Antibody swaps against a DUF3781 domain-containing protein

The binder covers a helical surface and neighbouring loops and strands on a DUF3781 domain-containing protein from Bacillota, where hydrophobic, acidic and basic side chains lie close together.

Target: MSKQSVILELIRTHICYTPRVFQRINKKLAVNLSEVEIKDLVNHILIQPDEIKRCGKNYYIRSRKARIELTVNAGNYRLITASKYTEVDGF

Starting antibody Fv: VH: QVQLQQSGPRLVRPSQTLSLTCAISGDSINNDLLSWNWIRQSPSRGLEWLGYTYLDSTEFNDYAVSVKSRITVNPDTSRNQFTLQLNSVTPEDTALYYCARETVLFYFDYWGQGTLVTVSS VL: QSALTQPASVSGSPGQSITISCTGTSSDVRNITTVSWYQQHPDKAPKVLLYYFSRRPSGVSSRFSGSKSGNTASLTISGLQAEDQADYHCSSLDSNNQTVFGGGTKLTVL

Structure prediction before any mutation:
């Protein structure tokens, strides 16, 4: 098992949500998803992400198909936010 | 109400380019969490995803391996539509072609009416 | 050969429950959790019934339900009605995050 696969398994198993994160995600993504739909979106991304990296206290998980980056606290696995990102060559 | 309206020729000769257009109403092609897809259906292969375009600040595309060397999907923001171009067609490309919107939750919620394209001499 | 295998046909009588399977391979479809199900009547575009293996979009009857076990996703139609006679397709993401469809299942209501 790669180190990245072990980290991903830990994230999938332990990811957790505070009530405020759902409203934040809807605002950040400009959508109006229910809590269940947001959890489904997050779980969908965590099944097969394109990139996982750690920077400081957080994991950053990207999906090119979704155009979304998840920010997850590496210490307690709280979902911090979800943001749009643009895949731009050279940046 | 979102609607996808397809147009394009129904008969194409072998070796020519198949071109179809999908016009979007009730939504914008610039919606950066959605993708705009072409899917075809034939008796021998069933439903077959061909490719998509996703447009925000830059255009992203992805294409099925089976057609990657011959396909282009182009957005047209000024007309709020997108097109399929499939080059060098053969009778194997005869199929019912659909355009479809893929939601942020990765399912196709709106489909065009379908265009049966026949490739023959 | 499709990465998602469905039975070619199933049949049932009005009022019965029927189940349609969609089985992925470990090499092409890593996780059937992302399966979506579509209903297609003759000469019509497909219409989504379920996504994320079991979630129903707004407006889809609760007679349609989904489950998964091992590498197989299942669509169950309860209280079978004549209008359920249609083709049913599963779809998922392959190892390159590209959409793949199963071969389709023709449901006949007897």
């Amino acid at each position: 098992m790669s180190k990245q696969s072990v980290i991903l398994e830990l994230i999938r198993t332990h990811i957790c949500y505070t009530p405020r994160v759902f409203q934040r995600i809807n605002k950040k993504l400009a959508v109006n998803l229910s809590e269940v739909e947001i959890k489904d979106l997050v779980n969908h991304i965590l099944i097969q992400p394109d990139e996982i990296k750690r920077c400081g206290k957080n994991y950053y998980i990207r999906s090119r198909k979704a155009r979304i980056e998840l920010t997850v606290n590496a210490g307690n696995y709280r979902l911090i936010t979800a943001s749009k990102y643009t895949e731009v060559d050279g940046f | 109400q979102v609607q996808l309206q397809q147009s394009g020729p129904r008969l194409v000769r072998p070796s020519q380019t198949l071109s179809l257009t999908c016009a979007i109403s009730g939504d914008s092609i610039n919606n950066d969490l959605l993708s705009w897809n072409w899917i075809r259906q034939s008796p021998s292969r069933g439903l077959e995803w061909l490719g998509y375009t996703y447009l925000d600040s830059t255009e992203f595309n992805d294409y099925a391996v089976s057609v990657k060397s011959r396909i282009t999907v182009n957005p047209d923001t000024s007309r709020n539509q997108f097109t399929l171009q499939l080059n060098s067609v053969t009778p194997e490309d005869t199929a019912l072609y659909y355009c479809a919107r893929e939601t942020v939750l990765f399912y196709f919620d709106y489909w065009g009416q379908g265009t049966l394209v026949t490739v023959s001499s | 050969q499709s990465a998602l295998t469905q039975p070619a046909s199933v049949s049932g009588s009005p009022g019965q429950s029927i189940t349609i399977s969609c089985t992925g391979t470990s090499s092409d479809v890593r996780n059937i959790t992302t399966v979506s199900w579509y209903q297609q009547h003759p000469d019509k575009a497909p219409k989504v019934l379920l996504y994320y293996f079991s979630r129903r979009p707004s407006g889809v009857s609760s007679r349609f339900s989904g489950s998964k076990s091992g590498n197989t996703a299942s669509l169950t139609i309860s209280g079978l009605q004549a209008e359920d006679q249609a083709d049913y397709h599963c779809s998922s993401l392959d190892s390159n995050n590209q959409t793949v469809f199963g071969g389709g299942t023709k449901l006949t209501v007897l």

All structures and binding outcomes here are computed, not measured. H: and L: mark the antibody's heavy and light chains, and unprefixed residues are the target's. Numbering is sequential along each chain. Each design modifies the reference, the best sequence so far, and only improvements carry forward.

1. I'm tempted to drop H:F60Y with L:T34V and L:N97Q. Would I miss a better binder? Prediction: No, binding declines. In CDR-L3, L:Gln97 reaches Lys65 but keeps only the backbone hydrogen bond from asparagine's fuller grip on Gln48. L:Val34 still meets His44, while L:Tyr52 leaves Asn43 and His44. These losses may outweigh gains such as H:Tyr60's bond to the Glu87 backbone.

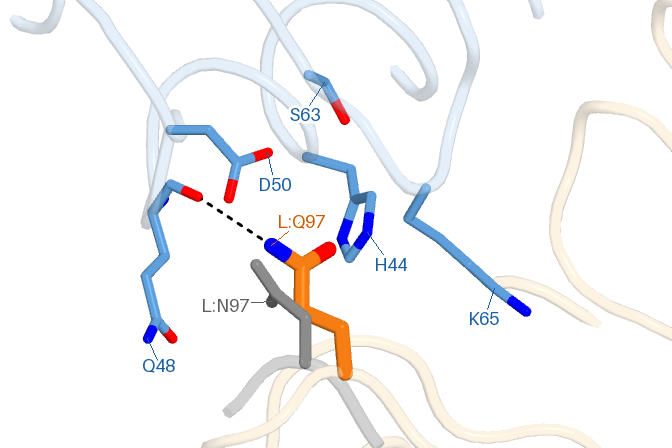
L:N97Q is shown with the old side chain gray, the new orange, and target residues including Gln48 and Lys65 blue. Here and below, any dashes link polar atoms that lie close in one sampled model; some don't hold up in repeat predictions, and the text doesn't count them.

2. Does H:L105K tend to improve or spoil binding? Prediction: It spoils it badly. The CDR-H3 leucine rests against Glu37 and Leu41, and the lysine variant cannot be placed reliably. Despite the nearby acid, this spot probably needs nonpolar packing.

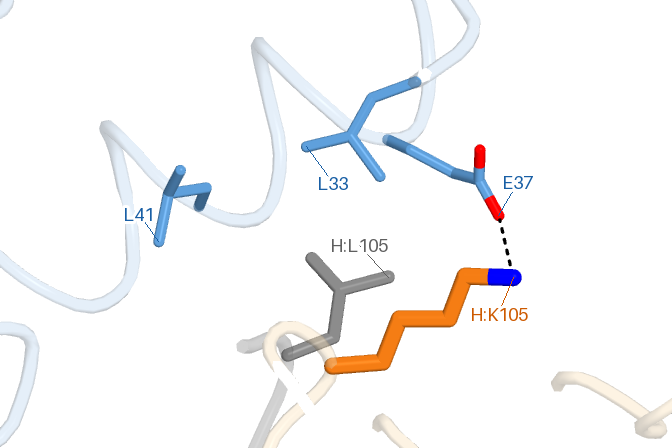
H:L105K is shown with Leu33, Glu37 and Leu41.

3. Would H:E102D, L:Y52K and L:R55H be worth keeping? Prediction: No, binding falls sharply. In the reference, H:Glu102 pairs with Lys65, L:Arg55 pairs with Asp40, and L:Tyr52 covers Asp40, Asn43 and His44. No dependable complex emerges, perhaps because both salt bridges and the ring's packing are disturbed together.

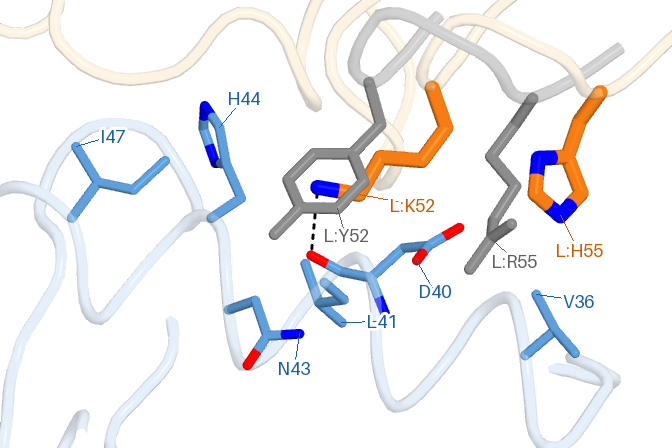
L:Y52K and L:R55H appear beside Asp40, Asn43 and His44.

4. Would skipping H:Y54E with H:F106V and L:R55Y mean missing a better binder? Prediction: No, binding is far weaker. The swaps remove a ring from Arg67, another from among Leu41, His44, Lys65 and Ala66, and a positive charge from Asp40. The resulting pose is uncertain, and no single swap can be blamed.

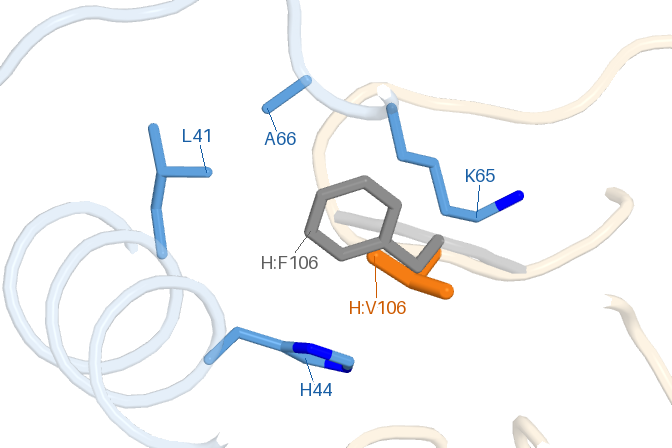
H:F106V is overlaid on the earlier pose with Leu41, His44, Lys65 and Ala66.

5. Do H:F60Y, L:N31Q and L:N97Q help or hurt binding? Prediction: They hurt it. H:Tyr60 again bonds to Glu87, but L:Gln31 loses Ile47, L:Gln97 holds less of Gln48, and L:Asp94 loses its backbone bond to Gln48. The longer amides may fit this patch poorly.

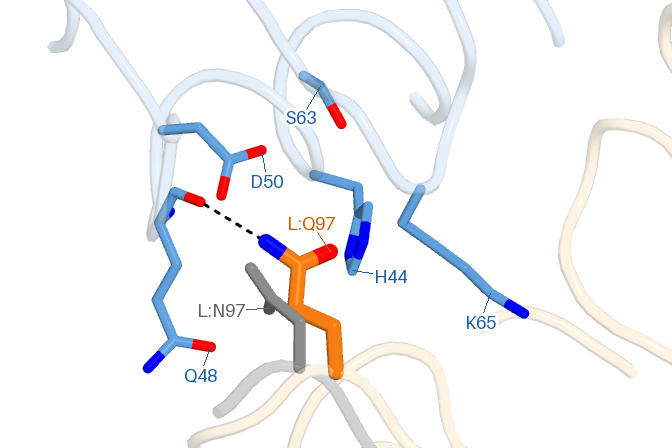
L:N97Q appears with Gln48, Asp50 and Lys65.

6. Are H:D32S, H:L34V and H:Y54Q worth adopting? Prediction: Not especially; binding barely changes. H:Ser32 trades a Lys84 salt bridge for a backbone hydrogen bond, and H:Gln54 only grazes Arg67. H:Val34, like the leucine, has no lasting contact. A new bridge from H:Asp56 to Lys84 may compensate.

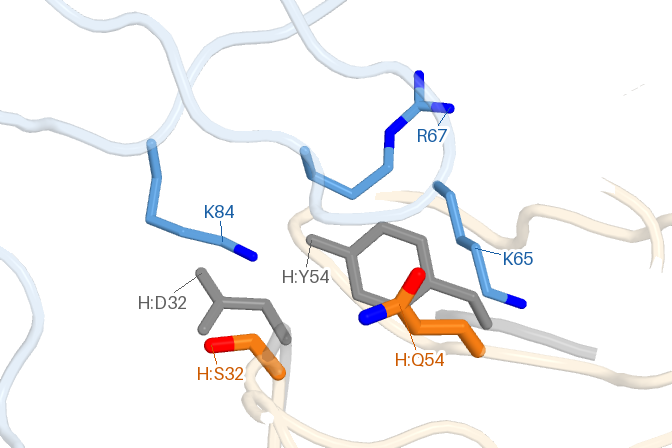
H:D32S and H:Y54Q are shown with Lys65, Arg67 and Lys84.

7. If I discard H:Y52E with H:V104M and L:T99Y, do I lose a better binder? Prediction: No, binding drops steeply. Originally H:Val104 touches Leu33, while H:Tyr52 and L:Thr99 brush Lys65. Added bulk could crowd the interface, but without a trustworthy pose the cause stays open.

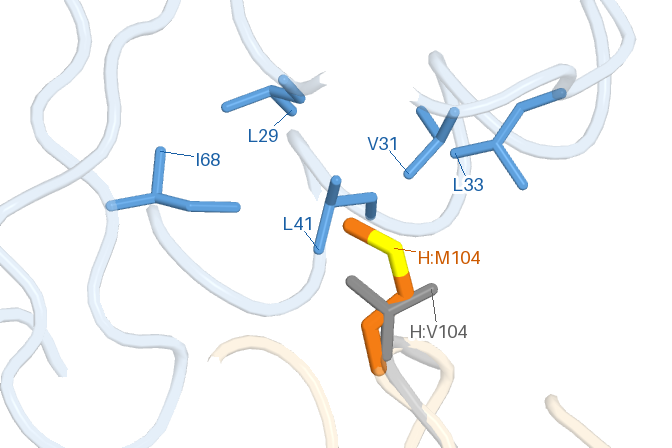
H:V104M appears among Val31, Leu33 and Leu41.

8. Does L:R30S improve or spoil binding? Prediction: It spoils it severely. This CDR-L1 arginine has no steady target partner, yet the serine variant has no reliable placement. The contacts do not explain this.

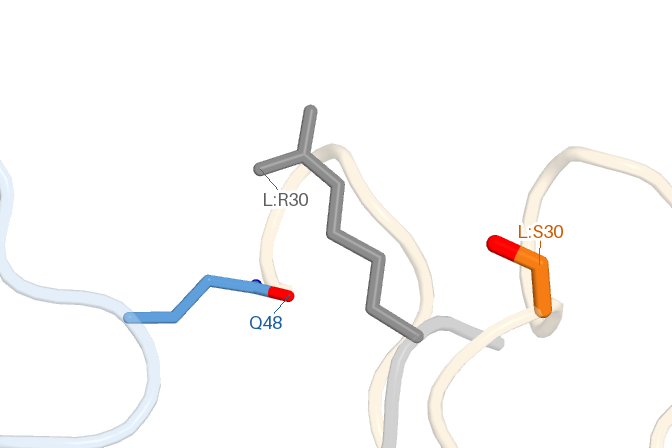
L:R30S is overlaid on the earlier pose near Gln48.

9. Would H:L105Y, L:R30V and L:Y52W be worth keeping? Prediction: No, binding declines greatly. Larger rings replace the side chains against Glu37 and Leu41 and against Asp40, Asn43 and His44, and the pose becomes doubtful. Crowding is plausible, though losing L:Arg30 might suffice.

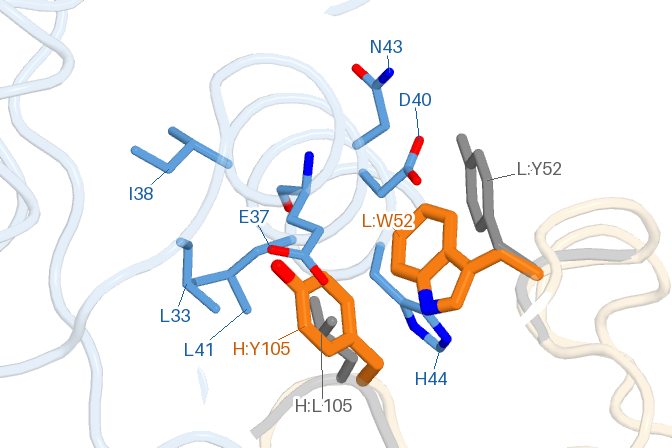
L:Y52W and H:L105Y are overlaid on the earlier pose near Glu37, Leu41 and His44.

10. I'm tempted to drop L:T99D. Would I miss an improvement? Prediction: No, binding declines. Threonine scarcely reaches Lys65, whereas aspartate forms a salt bridge with it. The cost of stripping water from the new charge, or L:Asn31's lost contact with Ile47, may exceed that gain.

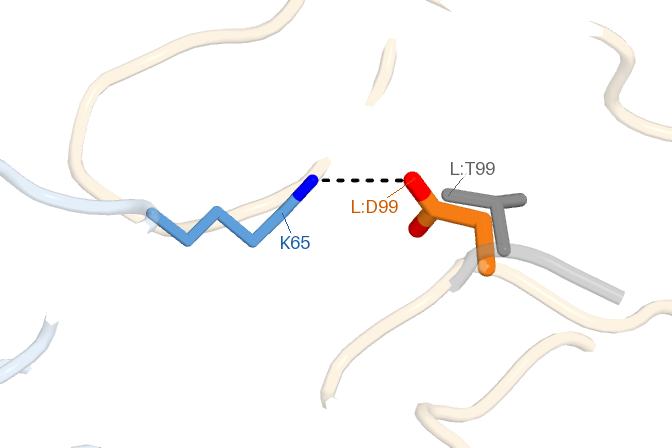
L:T99D is shown beside Lys65.

11. Does H:L33V help or hurt binding? Prediction: It helps, and this design becomes the reference. The CDR-H1 leucine lies against Leu29 and Lys84, while the shorter valine makes no persistent contact. H:Asp32 also loses packing against Lys84, so the contacts leave the gain unexplained.

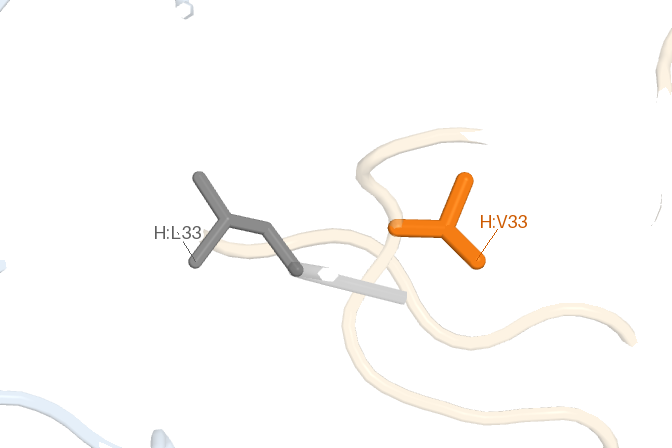
H:L33V is shown with the old binder overlaid on the new pose.

12. Are H:F60Y, H:V104I and L:T34V worth adopting? Prediction: Yes, binding improves, and all three join the reference. H:Ile104 keeps Leu33 and adds Leu41. The ring at H:60 moves from Arg67 and Glu87 to Arg64 and Phe91, while L:Val34 keeps His44 but loses Ile47. Fuller hydrophobic packing by isoleucine may help, though its effect is not isolated. Since the other two swaps also occur in design 1, suspicion there shifts toward L:N97Q.

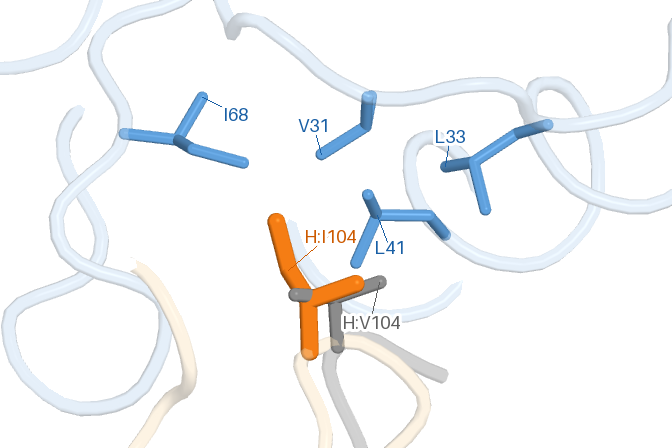
H:V104I appears with Val31, Leu33, Leu41 and Ile68.

13. Would skipping H:L34Y with H:Y60F and L:R55F cost me a better binder? Prediction: No, binding is much weaker. H:Leu34 now rests on Lys65 and Ala66, whereas tyrosine merely skims Arg67. H:Phe60 exchanges Phe91 for Glu87, and L:Phe55 touches Val36 and Glu37 but cannot form the Asp40 salt bridge. Lost packing and charge pairing may both contribute.

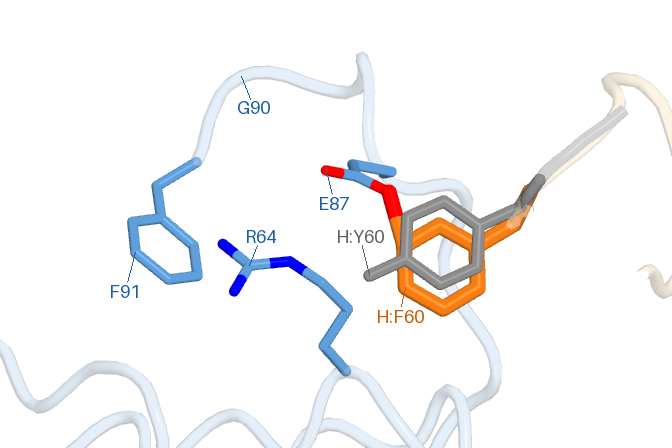
H:Y60F is shown with Arg64, Glu87 and Phe91.

14. Do H:Y60I, H:F106Y and L:Y51R improve or spoil binding? Prediction: They improve it, giving a new reference. Framework residue L:Arg51 replaces a hydrogen bond to Glu37 with a salt bridge to Asp40. H:Ile60 leaves Arg64 and Phe91 for Arg67, and H:Tyr106 keeps His44 and Lys65 while losing Leu41 and Ala66. Extra positive charge plausibly suits the acidic helix, but the swaps share the credit.

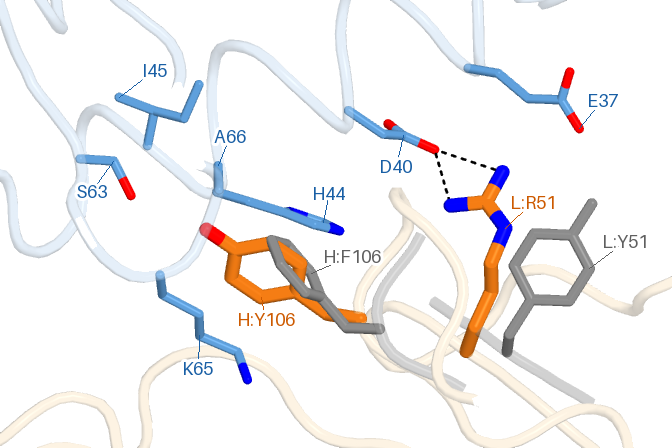
H:F106Y and L:Y51R appear with Glu37, Asp40, His44 and Lys65.

15. Would H:Y54Q alone be worth keeping? Prediction: Not especially; binding is about the same. Tyrosine's packing against Arg67 fades to a light touch, and H:Leu34 loses its contacts. H:Asp56 gains a salt bridge to Arg67 and H:Val33 meets Val31, perhaps balancing the losses.

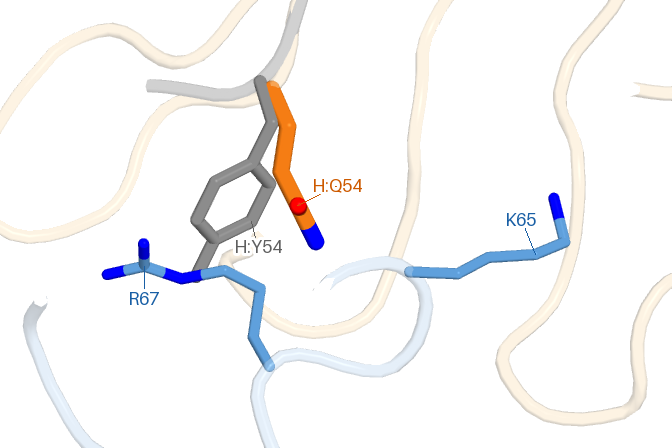
H:Y54Q is shown beside Lys65 and Arg67.

16. If I drop H:L34F with L:T33D and L:D94S, do I miss a better binder? Prediction: No, binding falls sharply. H:Phe34 loses leucine's packing against Lys65 and Ala66 and its backbone bond to Arg67. L:Asp33 keeps Ile47 but not Gln48, while L:Ser94 preserves its backbone bond to Gln48. As in design 13, a ring may fit poorly at H:34.

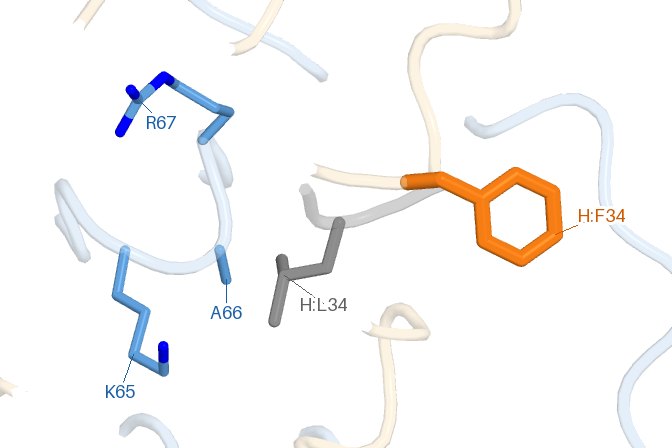
H:L34F appears with Lys65, Ala66 and Arg67.

17. Do H:Y106Q, L:V34H and L:L93W help or hurt binding? Prediction: They hurt it greatly. H:Gln106 offers a hydrogen bond to His44 in place of ring packing against His44 and Lys65. L:His34 and L:Trp93 both touch His44, while L:Asp94 and L:Asn97 lose bonds to Gln48. The missing ring or crowding near His44 could be responsible.

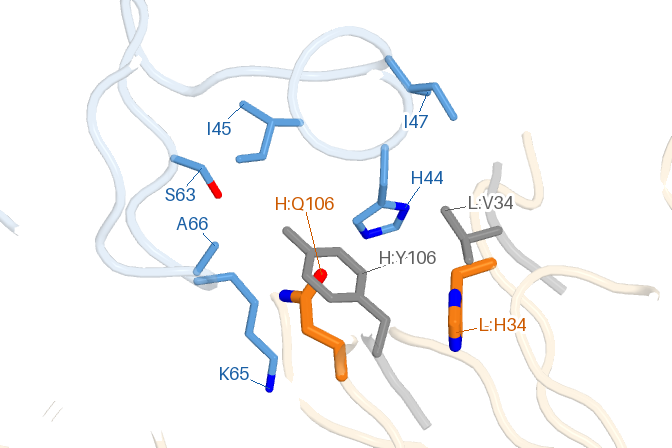
H:Y106Q and L:V34H are shown with His44, Ile47 and Lys65.

Design 14 is the best overall and is predicted to bind far better than the start, with a confidently modelled interface. It carries H:L33V, H:F60I, H:V104I, H:F106Y, L:T34V and L:Y51R.

Final sequence: VH: QVQLQQSGPRLVRPSQTLSLTCAISGDSINNDVLSWNWIRQSPSRGLEWLGYTYLDSTEINDYAVSVKSRITVNPDTSRNQFTLQLNSVTPEDTALYYCARETILYYFDYWGQGTLVTVSS VL: QSALTQPASVSGSPGQSITISCTGTSSDVRNITVVSWYQQHPDKAPKVLLRYFSRRPSGVSSRFSGSKSGNTASLTISGLQAEDQADYHCSSLDSNNQTVFGGGTKLTVL

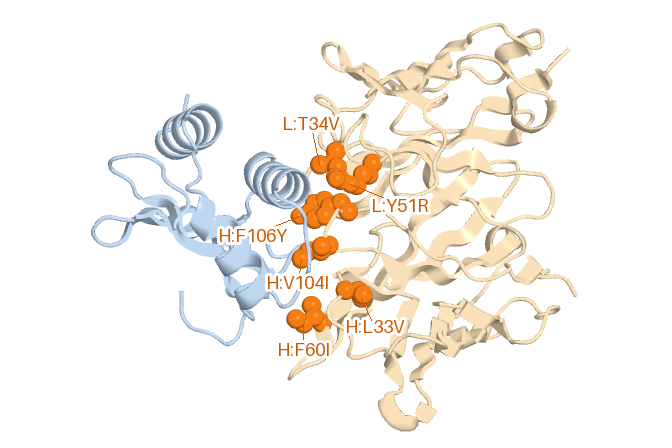
The final complex shows the target in pale blue, the binder in pale orange and the changed side chains as orange spheres.

The predictions favor a largely hydrophobic CDR-H3: H:Ile104 against Leu33 and Leu41, H:Leu105 against Glu37, and an aromatic ring at H:106 against His44 and Lys65. Complementary charges surround it, with L:Arg51 and L:Arg55 at Asp40, H:Glu102 at Lys65 and H:Asp32 at Lys84. L:Tyr52 covers Asp40 and His44, and the short amide of L:Asn97 holds Gln48. Valine is preferred to leucine at H:33, while H:54 accepts tyrosine or glutamine.

Single swaps argue against lysine at H:105, serine at L:30 and aspartate at L:99. Less directly, combined swaps argue against rings at H:34, glutamine at L:97, and removing L:Arg55 or the ring at H:106. An added salt bridge does not guarantee better predicted binding, and a residue without target contacts is not necessarily free to change.